# Substitutions in a minibinder against ammonia monooxygenase

The target is ammonia monooxygenase from Bradyrhizobium.

Target sequence: MGAIGKKLRSASGADGYRAILHWCPGCDEVHGIKIAGPGASWSFNGDYERPTFNPSVLIWTNHDGQKRLPEGQRRTECHYFIRDGRIEFCADSPHKLSGQTVELSDWPYAPGTYGGVDE

Starting binder sequence: GNQVLELIFRFRDKNGKPQLKVFNFDLSDVDPDAAEAEALAALKPLSKDPILIKRHIIEAKRQ

Co-folded model of the target and the binder:
């Protein structure tokens, strides 16, 4: 996990894989957005302070913690756009910021843990 | 595919400090259970007590 400013982190892997990580104020959690490597990728405007990604990001799960949900069931966790450094939550987001637009969060952890960095 | 499996682990590094590791896999290329095993295997030599805390499917959606 690499630091790129106050808001974003990066992840890399094999075969040219790259993702941008951000903190989500609605979920209070990290989300990753794939920007390079085999398969589908989001477009990213390259602005680490005022990022834009396209298209929207839809996040769902077929697990509740470690427990798999019954066959065929899934749960939407978050659905949003990031435009010009703001996160725009779609109405199907099931959390406290559903349907709202807010500034993208700063990374919330101190240096040396959970991706925290010195300023 | 337009779907990415996201696995988020919490672990302790060699100095005992808590860390996160995020793995992403293109679901068109992997079986999800095999991807989890691969991620855990890659994390084991760098860490103590890794715990998978999130397993998400991330989908690009034009609307």
């Amino acid at each position: 996990m690499g630091a790129i400013g106050k808001k974003l982190r990066s992840a890399s892997g094999a075969d040219g894989y790259r993702a941008i990580l951000h903190w989500c104020p609605g979920c209070d959690e990290v989300h990753g957005i794939k920007i390079a490597g085999p398969g589908a990728s989001w477009s990213f405007n390259g602005d680490y302070e005022r990022p834009t990604f396209n298209p929207s990001v839809l996040i769902w799960t077929n697990h509740d913690g470690q427990k798999r949900l019954p066959e065929g069931q899934r749960r939407t966790e978050c659905h949003y756009f990031i435009r010009d450094g703001r996160i725009e939550f779609c109405a199907d987001s099931p959390h406290k910021l559903s349907g709202q637009t807010v500034e993208l969060s700063d990374w919330p952890y101190a240096p040396g843990t959970y991706g925290g960095v010195d300023e | 595919g337009n779907q990415v499996l996201e696995l988020i682990f919490r672990f302790r590094d060699k100095n005992g400090k808590p860390q996160l590791k995020v793995f992403n896999f293109d679901l068109s290329d992997v079986d999800p259970d095999a991807a989890e095993a691969e991620a855990l295997a890659a994390l084991k030599p760098l860490s103590k007590d890794p715990i998978l805390i999130k397993r998400h499917i991330i989908e690009a959606k034009r609307q």

All structures and binding changes described here are computed predictions, unconfirmed by measurement.

Round 1. The first substitutions are K54R+R62Q. Binder Lys54 forms a salt bridge with target Glu29, while binder Arg62 grazes target Pro55. Grafting both onto the parent sequence, the best design so far, leaves its predicted grip about the same. Arg54 preserves the bridge and Gln62 stays peripheral, so the chemistry changes little. Only a predicted gain replaces the parent, so neither is kept.

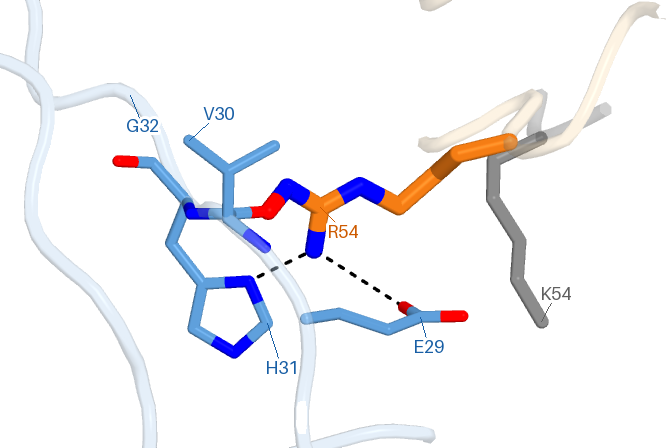
K54R near target Glu29 and Val30, with the old side chain gray, the new one orange and target residues blue. These views use one predicted model apiece and draw its polar contacts as dashes; a bond that most other predictions lack is treated as absent in the text.

Round 2. N24K+K61E alters binder Asn24, which hydrogen-bonds to target Tyr17, and binder Lys61, which pairs backbones with target Ser56 and lies against target Leu58. Following these substitutions, the binder is predicted to bind far more weakly. No reliable bound arrangement emerges, so the contacts cannot show which charge change is responsible.

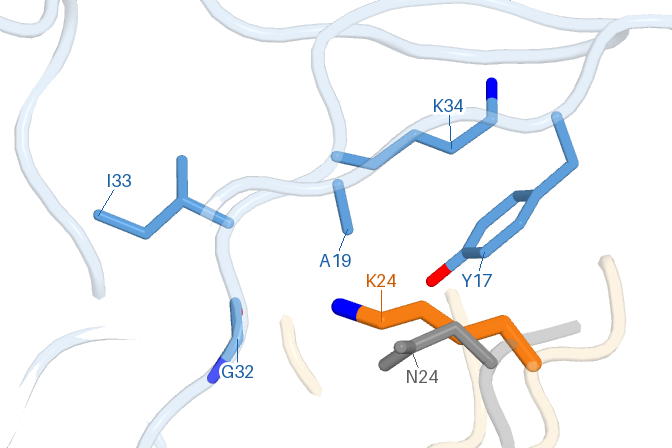
N24K near target Tyr17, Gly32 and Lys34.

Round 3. E6Q removes the charge from binder Glu6, which hydrogen-bonds to the backbone of target Gly32. With E6Q, the modelled hold is essentially unchanged. Gln6 rests against the same glycine without the bond, suggesting that a similarly sized neutral residue suffices.

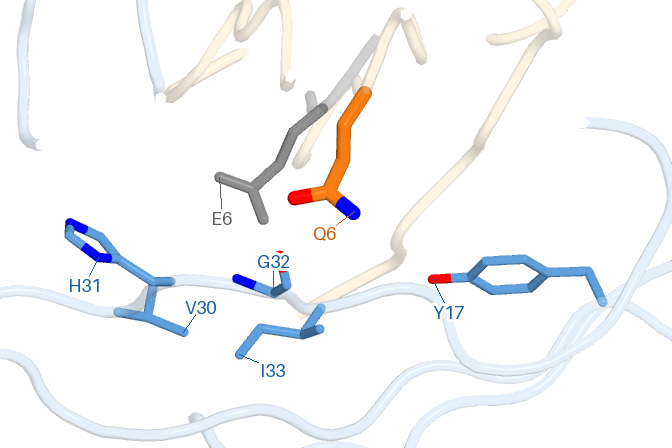
E6Q near target His31 and Gly32.

Round 4. K17R replaces binder Lys17, which only brushes target Gly112. If it were made, binding would be expected to stay about the same. Arg17 is equally marginal, and exchanging positive residues at the rim probably matters little.

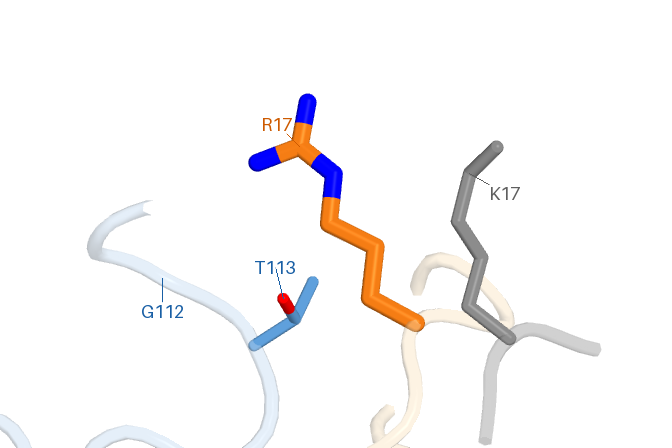
K17R near target Gly112 and Thr113.

Round 5. In R55D+E59D, binder Arg55 starts against target His63, bonded through its backbone to target Thr61 and near the like-charged target Arg68. Binder Glu59 pairs backbones with target Leu58 and hydrogen-bonds to target Trp60. Grafting the pair onto the parent sequence barely alters its predicted grip. Asp55 hydrogen-bonds to His63, and Asp59 retains the pairing. Target Glu29 trades its salt bridge with binder Lys54 for one with binder Arg10, so gains and losses may cancel.

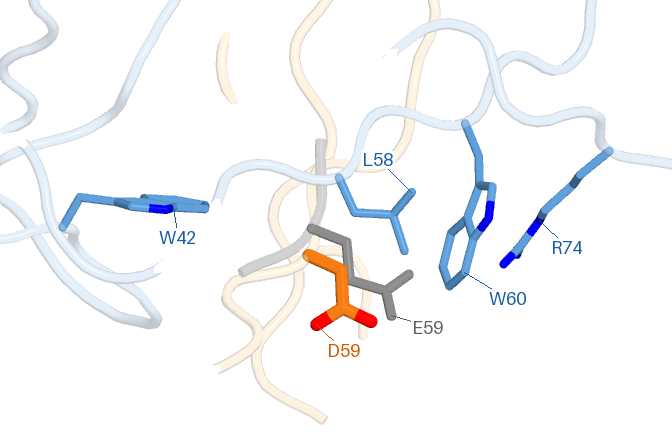
E59D near target Leu58, Trp60 and Arg74.

Round 6. R62H+Q63H changes the binder's tail, where Arg62 skims target Pro55 and Gln63 skims target Ser56, His79 and Phe81. Following these substitutions, the binder is predicted to bind about as strongly as before. His62 settles on Pro55 and His63 on Phe81, but these peripheral contacts apparently add little.

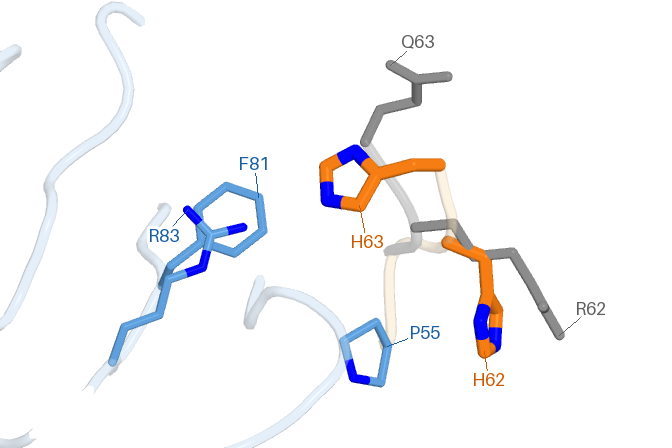
R62H+Q63H near target Pro55, Phe81 and Arg83.

Round 7. R55E+E59I revisits binder Arg55, beside target Thr61 and His63, and binder Glu59, beside target Leu58 and Trp60. With this pair, the computed hold is roughly unchanged. The binder shifts, bringing its Ile59 onto target Trp42 and its Glu55 near the like-charged target Glu29. New hydrophobic contact may offset lost polar bonds, though the shift complicates the comparison.

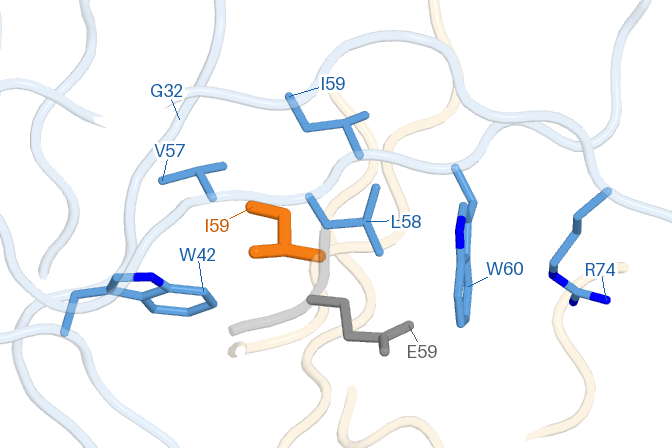
E59I near target Trp42, Leu58 and Trp60.

Round 8. N2L+K54R replaces binder Asn2, which scarcely reaches target Ala40, and binder Lys54, the partner of target Glu29. If both were made, binding would be expected to improve. Leu2 lies across target Ala40, Ser41 and Trp42, while Arg54 keeps the salt bridge. Since K54R brought no evident gain in round 1, leucine covering this partly hydrophobic loop is the likelier cause. This design becomes the parent sequence.

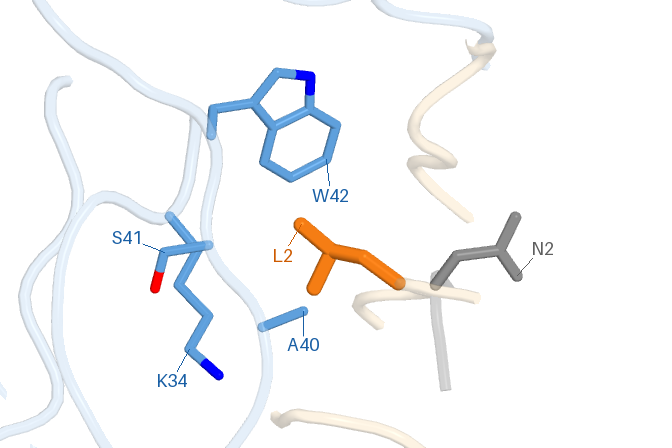
N2L near target Ala40, Ser41 and Trp42.

Round 9. R10I+Q19N changes binder Arg10, which leans on target Tyr114, and binder Gln19, now against target Val117. Grafting them onto the parent sequence loosens its predicted grip. Asn19 meets target Thr113 and hydrogen-bonds to the Tyr114 backbone, but Ile10 makes no lasting contact. Isoleucine may lack the reach, although either substitution could be responsible. Both are dropped.

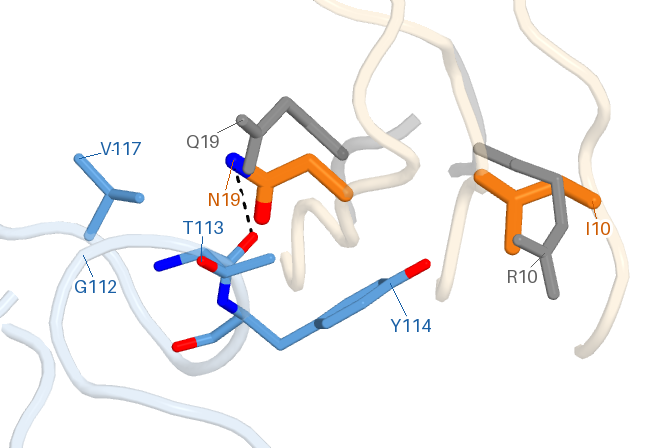
R10I+Q19N near target Thr113, Tyr114 and Val117.

Round 10. L20M+D26E alters binder Leu20, which sits against target Tyr114, and binder Asp26, salt-bridged to target Lys34. Following these substitutions, the binder is predicted to bind more strongly. Met20 touches target Met1 as well as Tyr114, and Glu26 maintains the bridge. Both side chains are longer and more flexible, which may ease the fit, but their contributions cannot be separated. Both enter the parent sequence.

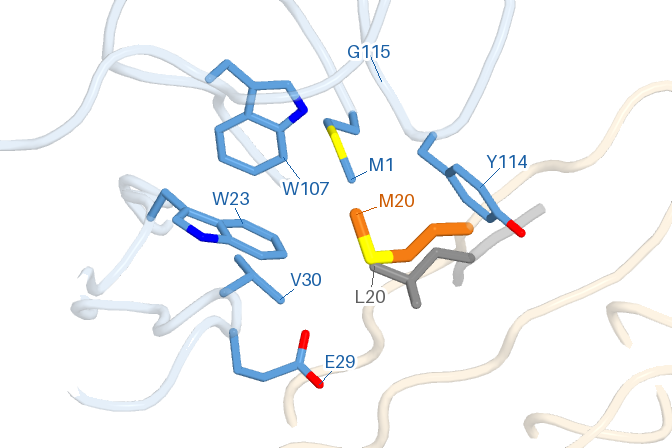
L20M near target Met1, Val30, Trp107 and Tyr114.

Round 11. R10F+E59R replaces binder Arg10, on target Tyr114, and binder Glu59, which now adds a salt bridge with target Arg74 to its Leu58 and Trp60 contacts. With this pair, the predicted hold loosens sharply, and no dependable complex is found. Repulsion between binder Arg59 and target Arg74 is plausible, though Phe10 may also contribute.

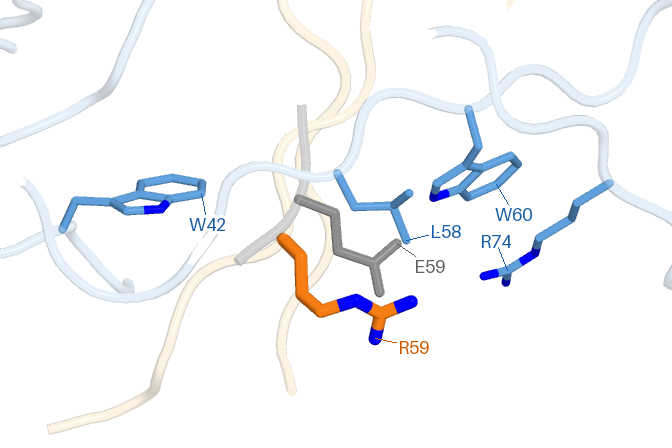
E59R near target Leu58, Trp60 and Arg74.

Round 12. M20F+E59A changes binder Met20, against target Met1 and Tyr114, and binder Glu59, bonded to target Trp60 and Arg74. If both were made, binding would be expected to suffer badly. Phe20 reaches target Val30, Trp107 and Tyr114, but Ala59 retains only backbone pairing with target Leu58. The lost glutamate bonds, the rigid ring's bulk, or both could be the cause.

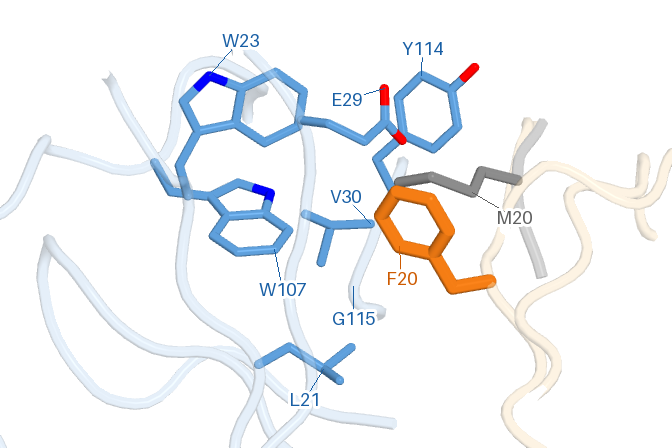
M20F near target Val30, Trp107 and Tyr114.

Round 13. L2Y+R55Q replaces binder Leu2, on target Ala40, Ser41 and Trp42, and binder Arg55, against target His63. Grafting the pair onto the parent sequence greatly loosens its modelled grip. Tyr2 gains hydrogen bonds to target Lys34 and the Ala40 backbone, while Gln55 leaves His63 and binder Arg54 loses its bridge to target Glu29. Position 55 tolerated changes earlier, so tyrosine may fit poorly, but the contacts do not settle this.

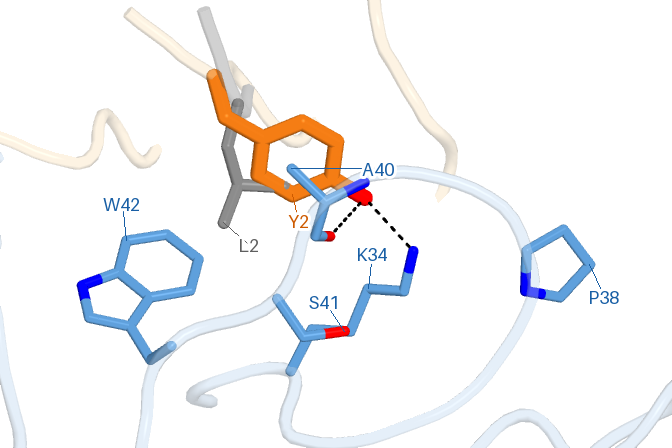
L2Y near target Lys34, Ala40 and Trp42.

Round 14. D33A+A60K alters binder Asp33, a helix residue without stable target contact, and binder Ala60, nestled against target Trp42 and Pro55. Following these substitutions, the binder is predicted to bind much more weakly. Lys60 keeps those neighbors and bonds to the backbone of target Ser41, but binder His56 loses its hydrogen bond to target Glu77. A long, charged side chain probably suits this hydrophobic spot poorly, though Ala33, still without contact, could affect the fold.

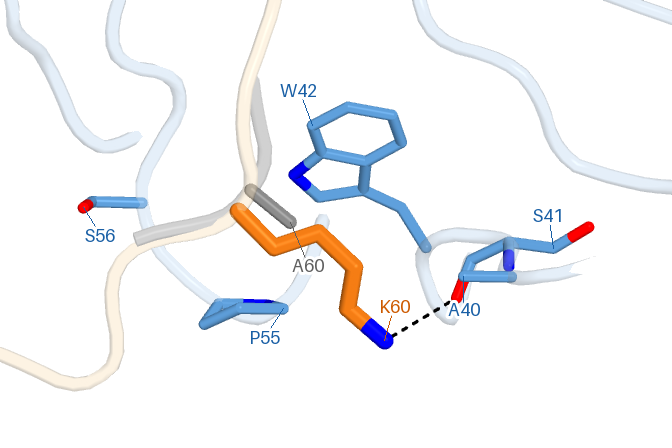
A60K near target Ser41, Trp42 and Pro55.

Round 15. E6A+E59S shortens binder Glu6, bonded to the backbone of target Gly32, and binder Glu59, bonded to target Trp60 and Arg74. With both, the computed hold loosens markedly. Ala6 loses steady contact, while Ser59 keeps the Trp60 bond but not the salt bridge. Unlike the glutamine of round 3, alanine seems too short for position 6, and either loss may matter.

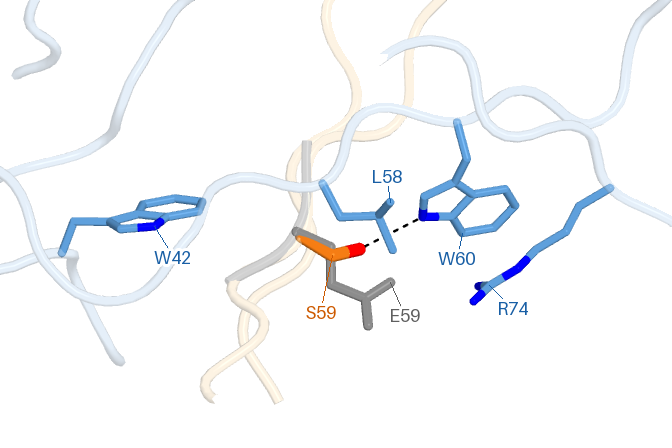
E59S near target Leu58, Trp60 and Arg74.

Round 16. P18A+E59K replaces binder Pro18, which fits against target Thr113 and Tyr114, and binder Glu59, the partner of target Arg74. If both were made, binding would be expected to be severely compromised. The complex can no longer be modelled with confidence. As in round 11, a positive charge near Arg74 is suspect, although losing proline's rigidity may also hurt.

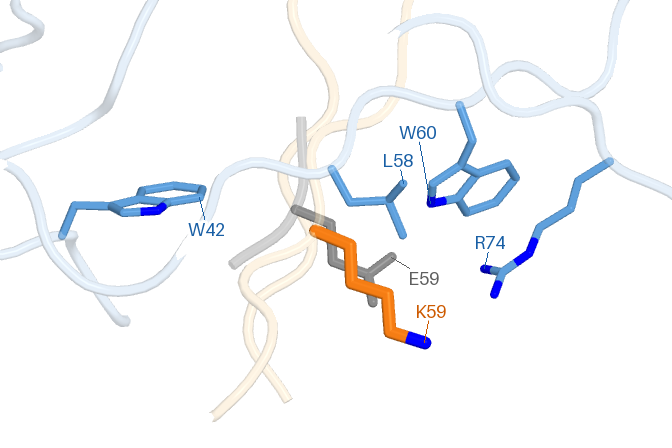
E59K near target Leu58, Trp60 and Arg74.

Round 17. N24L replaces binder Asn24, which still touches target Tyr17 but has lacked its hydrogen bond since round 8. Grafting N24L onto the parent sequence improves its predicted grip. Leu24 contacts target Tyr17 and Gly32, and binder Ile58 gains contact with target His31. A hydrophobic side chain probably suits this aromatic surface better than an amide that no longer bonds to it. The substitution is kept.

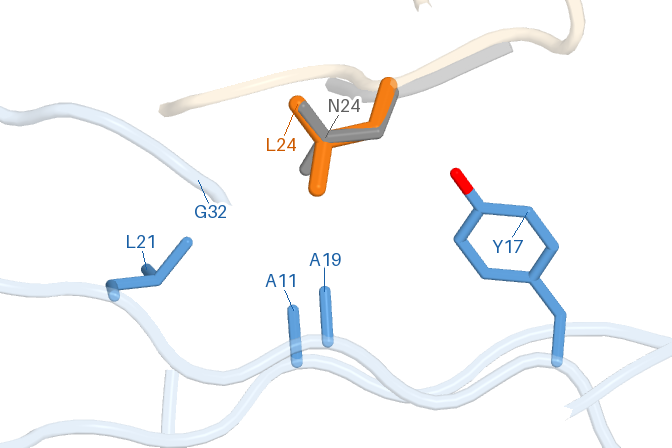
N24L near target Tyr17, Leu21 and Gly32.

The best design carries N2L+L20M+N24L+D26E+K54R and is predicted to bind far better than the starting binder.

Final binder sequence: GLQVLELIFRFRDKNGKPQMKVFLFELSDVDPDAAEAEALAALKPLSKDPILIRRHIIEAKRQ

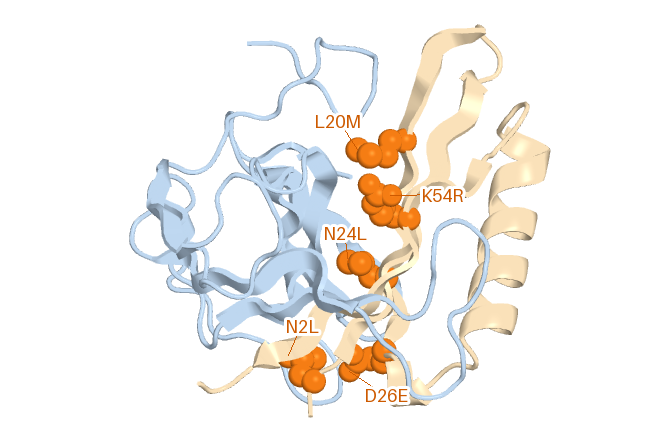
The final complex, with the target pale blue, the binder pale orange and side chains that differ from the start as orange spheres.

The predictions favor a binder whose strand, through Ile57, Glu59 and Lys61, pairs backbones with target Trp60, Leu58 and Ser56, with hydrophobic side chains around it. These include binder Leu2, Ile58 and the small Ala60 at target Trp42, Leu24 at target Tyr17, and Pro18 and Met20 at target Tyr114. Only the benefit of Leu24 is shown in isolation.

Among polar positions, the models favor a positive residue at binder 54 for target Glu29, an acidic one at 26 for target Lys34, and glutamate or glutamine at 6 for target Gly32. They also favor keeping binder Arg10 and Glu59, although aspartate and isoleucine at 59 were tolerated in the starting binder alongside changes at 55. Binder positions 17, 62 and 63 appear permissive.

On the evidence of paired substitutions, the predictions argue against positive or very small residues at binder position 59, lysine at 24 or 60, glutamate at 61, alanine at 6 or 18, and aromatic rings at 2, 10 or 20, even where these bring additional contacts.